Interviewer: What is the target?

Designer: It is a bacterial hydrogenase formation chaperone of the HypC/HybG/HupF family. Our binder, an antibody Fv, covers a site made of strands, adjoining loops, a helix and the C-terminal tail. The structures are predictions, and every change in binding is a model's assessment of them, not a measurement.

Interviewer: These are the starting sequences, numbered sequentially along each chain rather than by an antibody scheme.

Target: MCLSIPSQVVELHAGQESVTVDTMGVKRKVSSHLMSEPLALGDYVLIHIGFVMNKIDKADALESLALYQEIVEKLEQEENVS

Starting Fv: VH: QVQLQESGPGLVKPSETLSLTCTVSGFSISTAVIHWVRQAPGKGLEWLGVIFGKETRIYNTPFTSRLTISVDTSKNQFSLKLSSVTAADTAVYYCARELFFILKHWGQGTLVTVSS VL: EIVLTQSPDFQSVTPKEKVTITCRASQSVDTNLHWYQQKPDQSPKLLIKHASTLQSGIPSRFSGSGSGTDFTLTINSLEAEDAATYYCQQSFDMPLTFGQGTKLEIK

Predicted starting complex, target first:
Amino acid sequence: MCLSIPSQVVELHAGQESVTVDTMGVKRKVSSHLMSEPLALGDYVLIHIGFVMNKIDKADALESLALYQEIVEKLEQEENVS
Amino acid sequence: QVQLQESGPGLVKPSETLSLTCTVSGFSISTAVIHWVRQAPGKGLEWLGVIFGKETRIYNTPFTSRLTISVDTSKNQFSLKLSSVTAADTAVYYCARELFFILKHWGQGTLVTVSS
Amino acid sequence: EIVLTQSPDFQSVTPKEKVTITCRASQSVDTNLHWYQQKPDQSPKLLIKHASTLQSGIPSRFSGSGSGTDFTLTINSLEAEDAATYYCQQSFDMPLTFGQGTKLEIK
């Protein structure tokens, strides 16, 4: 489970150096203070505990998210079996 | 099988440093996200901080000057140190593993009492 | 910091009755709110994740609802084993915060 999960910017918080991101349906507020370039709605980013690391390409983000979704589903199935 | 177990001294004198370990198994320690939470007797839960890897730590604001959270991968252990303790730091201390933004697996907790 | 305020602080309830516990957030947490049960001398146990999703192994008498700032945990037919303290917890913004707790006792 890597902390650098691709997420999509769904809200900008002007004046706070933060954004809300959506990661597979889960919304979180994260700091953008490390970014040297502005973020826009719909951007795909990598998150490192509580803050944005960098933008990423949409195709790469979607491919990575599909893999993470498989991992999450497998871990939940293991819980149900036990 | 995922397992977390806290251990510590039980009793710590005021002004000294509280040191705890969380020994883990059943998951990769190098990519684990571990939180520390405490609960004073008869009180609610208080989030202390989180660690990922050796480099990334976020501490709750009241604790930033006194709290250190660390990891020793060779021992499969996470550690918490809280300096300059007072009676207000008496609590059961938990470590918890985050999976997909949820504190999924909790240790059993260890009571630390700060008393002369 | 997002403050979570639960209501009530304490409730004495009769078995088989419906119990409702509320959690109000000081600002929106979307659906990033979770419910835990804690029995004496035990660690918290996850009941409901993401406002309304029942955790695996939890009895179906437990349910959660809400989004934004107002959330509800419901126990539809209370069992004696449900006597415990219940906490809401948000993961929308750091620091992670918990409600102050709601203690349920059996009459």
């Amino acid at each position: 489970m890597c902390l650098s999960i691709p997420s999509q910017v769904v809200e900008l918080h002007a004046g706070q150096e933060s954004v809300t991101v959506d990661t597979m349906g889960v919304k979180r507020k994260v700091s953008s203070h490390l970014m040297s370039e502005p973020l826009a709605l719909g951007d795909y980013v990598l998150i490192h505990i509580g803050f944005v690391m960098n933008k990423i390409d949409k195709a790469d983000a979607l491919e990575s998210l599909a893999l993470y979704q498989e991992i999450v589903e497998k871990l939940e199935q293991e819980e149900n079996v036990s | 099988q995922v397992q977390l177990q806290e251990s510590g001294p039980g009793l710590v004198k005021p002004s000294e440093t509280l040191s705890l370990t969380c020994t883990v198994s059943g998951f990769s320690i190098s990519t684990a996200v571990i939180h520390w939470v405490r609960q004073a007797p008869g009180k609610g839960l208080e989030w202390l901080g989180v660690i990922f890897g050796k480099e990334t730590r976020i501490y709750n604001t009241p604790f930033t000057s006194r709290l250190t959270i660390s990891v020793d991968t060779s021992k499969n252990q996470f550690s918490l140190k809280l300096s300059s303790v007072t009676a207000a730091d008496t609590a059961v201390y938990y470590c918890a593993r985050e999976l997909f933004f949820i504190l999924k697996h909790w240790g059993q907790g260890t009571l630390v009492t700060v008393s002369s | 910091e997002i403050v979570l305020t639960q209501s009530p602080d304490f409730q004495s309830v009769t078995p088989k009755e419906k119990v409702t516990i509320t959690c109000r957030a000081s600002q929106s947490v979307d659906t990033n709110l979770h419910w835990y049960q804690q029995k004496p001398d035990q660690s918290p146990k996850l009941l409901i994740k993401h406002a309304s999703t029942l955790q695996s192994g939890i009895p179906s008498r437990f349910s959660g609802s809400g989004s934004g700032t107002d959330f509800t945990l419901t126990i539809n037919s209370l069992e004696a084993e449900d006597a415990a303290t219940y906490y809401c917890q948000q993961s929308f913004d750091m620091p992670l915060t918990f409600g102050q707790g709601t203690k349920l006792e059996i009459k």

What happens with heavy-chain L99E plus light-chain D30S and F92A?

Designer: That mutant ranks far worse and cannot be placed reliably on the target. Originally, light-chain Asp30 forms a salt bridge with target Lys27, while light-chain Phe92 lies across target Thr20, Lys27, Arg28 and Lys29. Removing that ring plausibly costs substantial packing, though the swaps' effects cannot be separated.

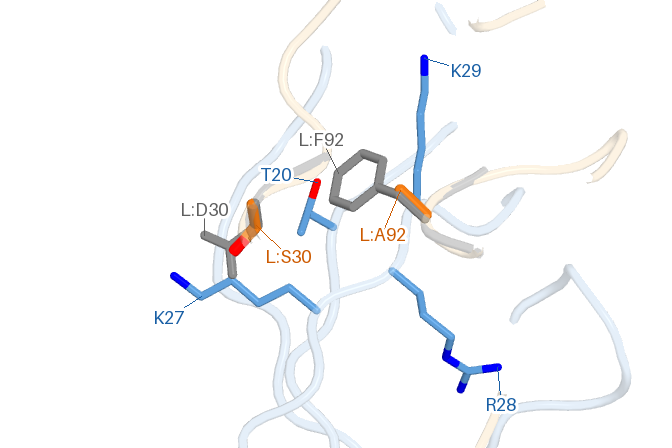
Light-chain F92A and D30S are overlaid on the earlier pose, with old side chains gray, new ones orange, and target Thr20, Lys27, Arg28 and Lys29 blue. The close-ups each come from a single predicted structure, whose polar contacts are dashed; the text goes by what most predictions agree on, which may be fewer bonds.

Interviewer: And heavy-chain V50G with light-chain D30S?

Designer: It ranks better and becomes the template. Light-chain Ser30 still touches target Lys27 without the salt bridge, and heavy-chain Gly50 nearly loses valine's contact with target Ile49. Gains elsewhere may compensate, including a salt bridge from heavy-chain Glu98 to target Arg28.

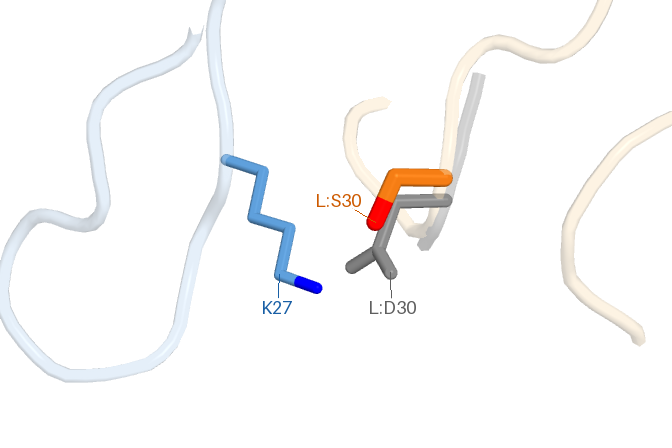
Light-chain D30S is shown beside target Lys27.

Interviewer: What about heavy-chain G50V, F52Y and L99I?

Designer: Together they are predicted to be neutral, so the template stays. Val50 regains target Ile49, Tyr52 hydrogen-bonds to the backbone of target Leu3, and Ile99 meets target Leu75. However, the pose shifts and the bridge to target Arg28 disappears, perhaps cancelling those gains.

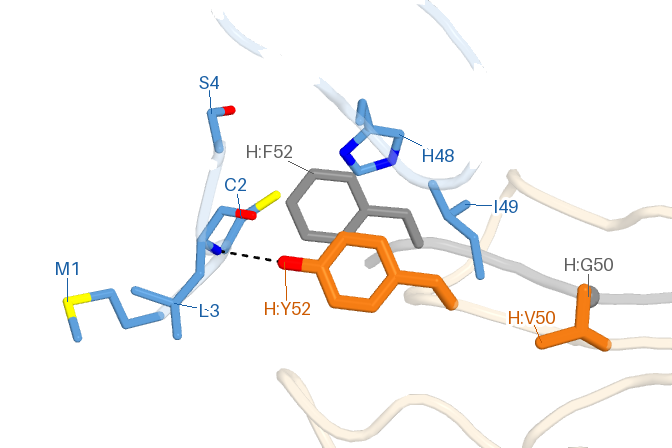
Heavy-chain F52Y and G50V appear near target Cys2, Leu3, His48 and Ile49.

Interviewer: How do light-chain T31W and S91Q fare?

Designer: They are far inferior by the score. Thr31 grazes target Gly25 and Val26, but the larger tryptophan finds no stable partner. Gln91 loses Ser91's backbone hydrogen bond to target Arg28, which also parts from heavy-chain Glu98. Leaving that arginine poorly paired may contribute.

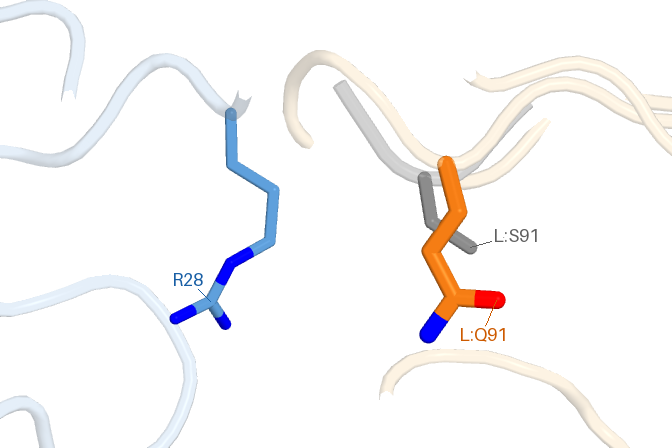
Light-chain S91Q is drawn with target Arg28.

Interviewer: What of heavy-chain F100I with light-chain S30Y and M94L?

Designer: This mutant underperforms in silico. In heavy-chain CDR3, Phe100 covers target Thr23, Met24 and Val26, whereas isoleucine reaches Met24 and Val72, suggesting that a broad ring suits this patch. Light-chain Tyr30 adds a hydrogen bond to target Glu11 and Leu94 keeps methionine's contact with target Ile49, but the bridge to target Arg28 goes.

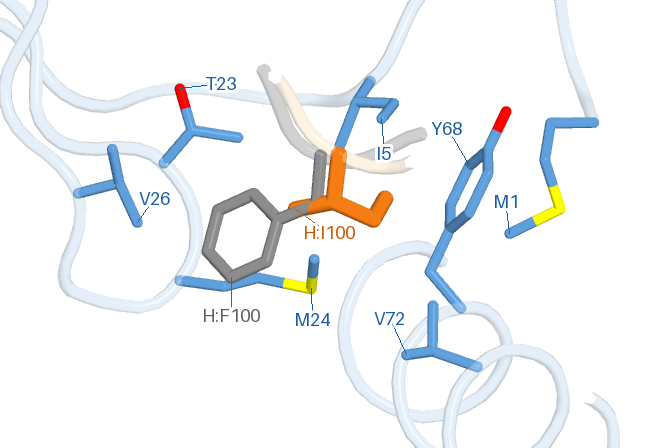
Heavy-chain F100I sits among target Thr23, Met24, Val26 and Val72.

Interviewer: And heavy-chain L99I alone?

Designer: It is predicted to bind more tightly, and it joins the template. Leucine only brushes target Tyr68 and Leu75, while isoleucine, branching nearer the backbone, settles against Leu75 on the helix. The heavy-chain N-terminus also engages the target's tail, although heavy-chain Lys104 loses its salt bridges. The side chains are isomers, so shape is the likely cause.

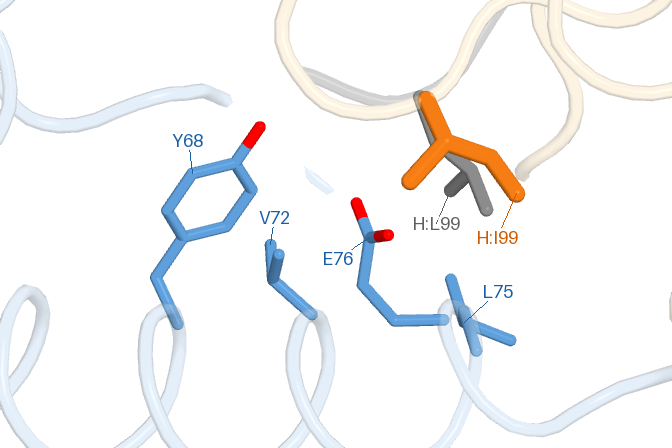
Heavy-chain L99I faces target Tyr68, Val72, Leu75 and Glu76.

Interviewer: What does light-chain F92N do?

Designer: It is predicted to be strongly deleterious, leaving no dependable pose. This isolates Phe92, in light-chain CDR3. Asparagine could in principle keep the backbone hydrogen bond with target Lys29, so the probable loss is the ring's packing against target Thr20 and the long side chains of Lys27, Arg28 and Lys29.

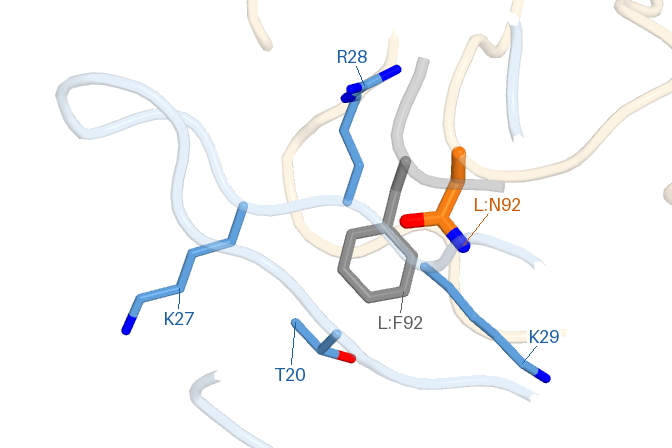
Light-chain F92N is shown with target Thr20, Lys27, Arg28 and Lys29.

Interviewer: How about heavy-chain G50V, F101Y and K104L?

Designer: The mutant is superior by the score, and all three swaps enter the template. Val50 restores packing against target Ile49. Tyr101 keeps the ring against target Val26 and Arg28 and adds a hydrogen bond to Thr23, a natural partner for a hydroxyl. Leu104 gives up lysine's hydrogen bonds to the target backbone but still rests against target Glu76. No single swap can take the credit.

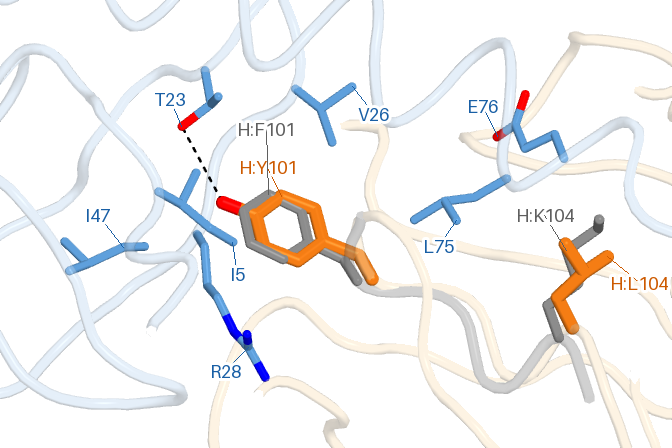
Heavy-chain F101Y and K104L appear with target Thr23, Val26, Arg28 and Glu76.

Interviewer: And heavy-chain R97H, Y101A and H105N?

Designer: They rank far worse. His97 loses arginine's salt bridge to target Glu78, and Ala101 retains only a glancing contact with target Val26. Position 105 moves from target Asn80 to Glu79, and heavy-chain Val2 releases the tail. Both strand and tail losses probably matter.

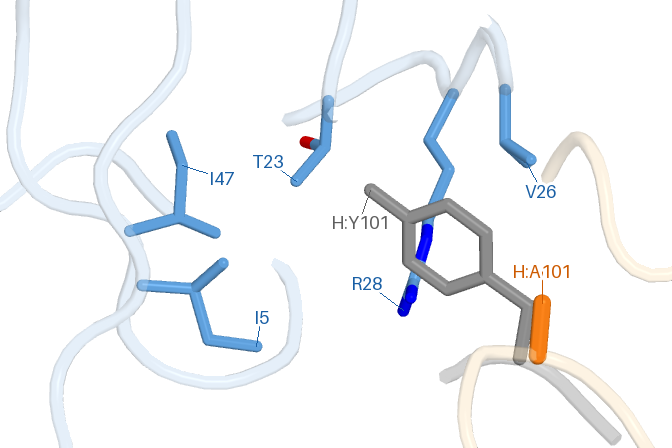
Heavy-chain Y101A is drawn near target Thr23, Val26 and Arg28.

Interviewer: What about heavy-chain V50F and F100K with light-chain S91D?

Designer: That is predicted to bind far more weakly, with no trustworthy pose to inspect. Heavy-chain Phe100 occupies a largely nonpolar patch including target Met24, Val26, Tyr68 and Val72, where lysine's charge would probably be costly. Crowding at target Ile49 or altered bonding to Arg28 could also contribute.

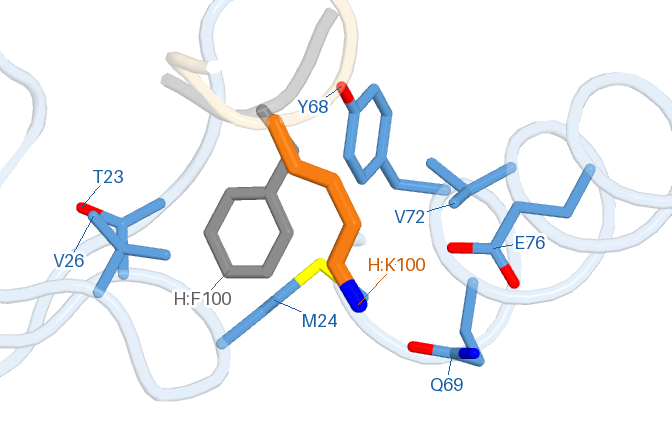
Heavy-chain F100K is shown among target Met24, Val26, Tyr68 and Val72.

Interviewer: How does light-chain D93I compare?

Designer: It ranks about the same and is not kept. Either side chain lies against target Lys29, so the negative charge appears dispensable here.

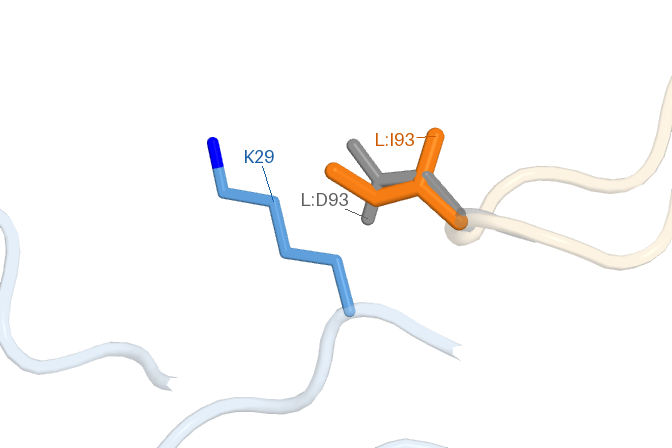
Light-chain D93I sits beside target Lys29.

Interviewer: And light-chain H50F, S91Q and M94D?

Designer: The combination is predicted to be neutral, leaving the template unchanged. Phe50 touches target Val26 as histidine does. Gln91 again loses the hydrogen bond to target Arg28, and heavy-chain Glu98 loses its bridge, but light-chain Asp94 now pairs with that arginine, which methionine only skims. One acid may be standing in for another.

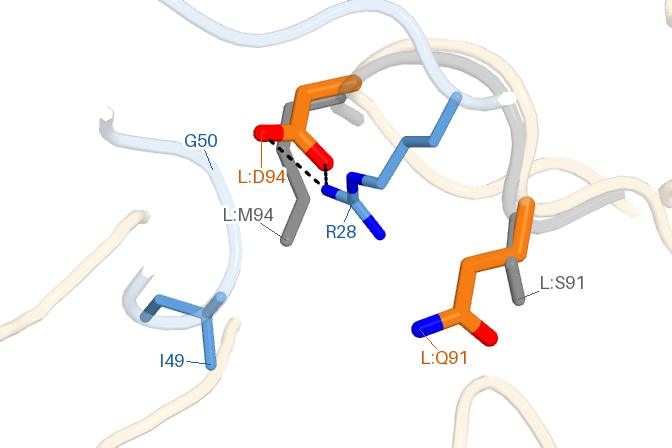
Light-chain M94D and S91Q appear with target Arg28, Ile49 and Gly50.

Interviewer: What happens with heavy-chain L104V?

Designer: It is inferior by the score. Leucine reaches target Glu76, whereas valine makes no lasting contact. Both are hydrophobic, so length seems to matter.

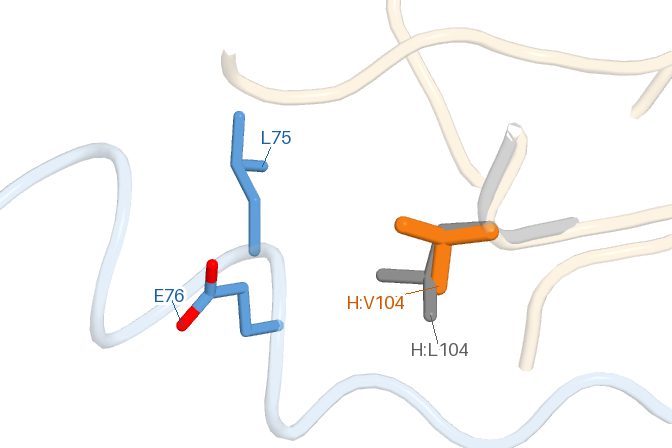
Heavy-chain L104V is drawn near target Leu75 and Glu76.

Interviewer: And heavy-chain V50Y with light-chain H50I?

Designer: The pair underperforms in silico. Tyrosine keeps the packing against target Ile49 and adds a hydrogen bond to its backbone, while isoleucine still meets target Val26. These local contacts do not explain the decline, though losing the bridge from heavy-chain Glu98 to target Arg28 might contribute.

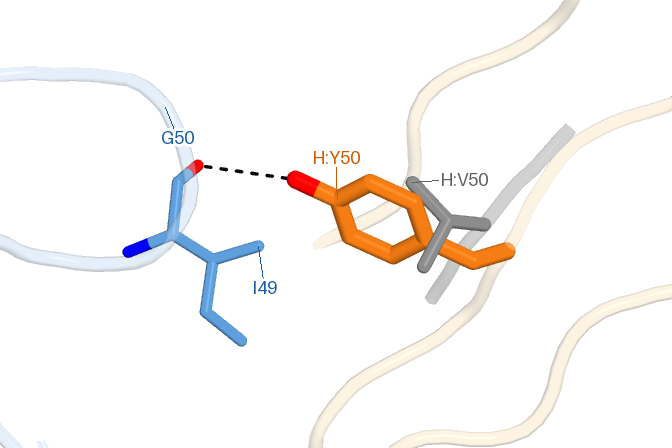
Heavy-chain V50Y is shown beside target Ile49 and Gly50.

Interviewer: What about heavy-chain R97S and I99W with light-chain F92E?

Designer: This mutant ranks far worse, and its placement is uncertain. Serine removes the charge that pairs with target Glu78, and tryptophan may crowd target Leu75. Glutamate might seem suited to the target's basic strand, but it sacrifices the ring lying there. Any of these could be responsible.

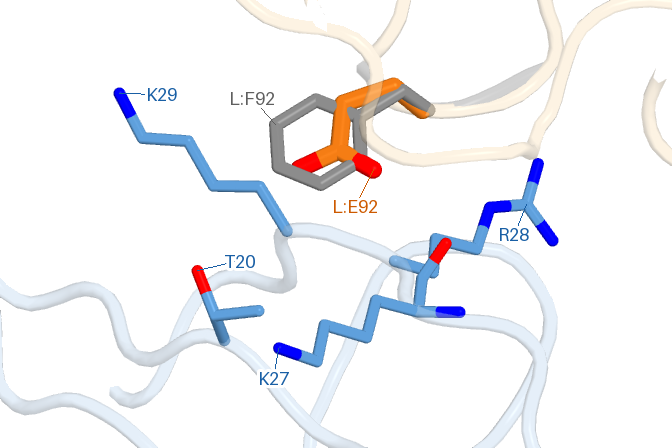
Light-chain F92E is overlaid on the earlier pose beside target Thr20, Lys27, Arg28 and Lys29.

Interviewer: Which design is best overall?

Designer: It is the template carrying heavy-chain L99I, F101Y and K104L and light-chain D30S, with heavy-chain Val50 restored. It ranks far better than the start, and its interface is confidently predicted.

Final Fv: VH: QVQLQESGPGLVKPSETLSLTCTVSGFSISTAVIHWVRQAPGKGLEWLGVIFGKETRIYNTPFTSRLTISVDTSKNQFSLKLSSVTAADTAVYYCAREIFYILLHWGQGTLVTVSS VL: EIVLTQSPDFQSVTPKEKVTITCRASQSVSTNLHWYQQKPDQSPKLLIKHASTLQSGIPSRFSGSGSGTDFTLTINSLEAEDAATYYCQQSFDMPLTFGQGTKLEIK

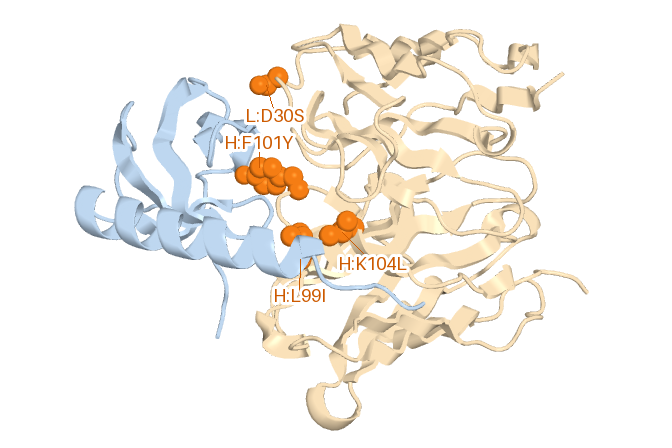
The final complex shows the target in pale blue and the binder in pale orange, with side chains that differ from the start as orange spheres.

Interviewer: So what does this target want from a binder?

Designer: The predictions favor aromatic rings over its strands. The clearest case is light-chain Phe92, across target Lys27 to Lys29. Combined swaps also support heavy-chain Phe100 in the nonpolar patch around target Met24 and Val26, and heavy-chain Tyr101 bonding to target Thr23.

Along the helix, they favor aliphatic side chains of suitable shape and reach: heavy-chain Ile99 against target Leu75 and heavy-chain Leu104 against target Glu76. An acidic partner for target Arg28 looks useful, as do heavy-chain Arg97 opposite target Glu78 and backbone pairing with the tail. Light-chain positions 30 and 93 seem not to need a charge.

The predictions argue against replacing those rings with small or polar residues, shortening heavy-chain Leu104, or assuming that an extra hydrogen bond makes up for contacts lost elsewhere.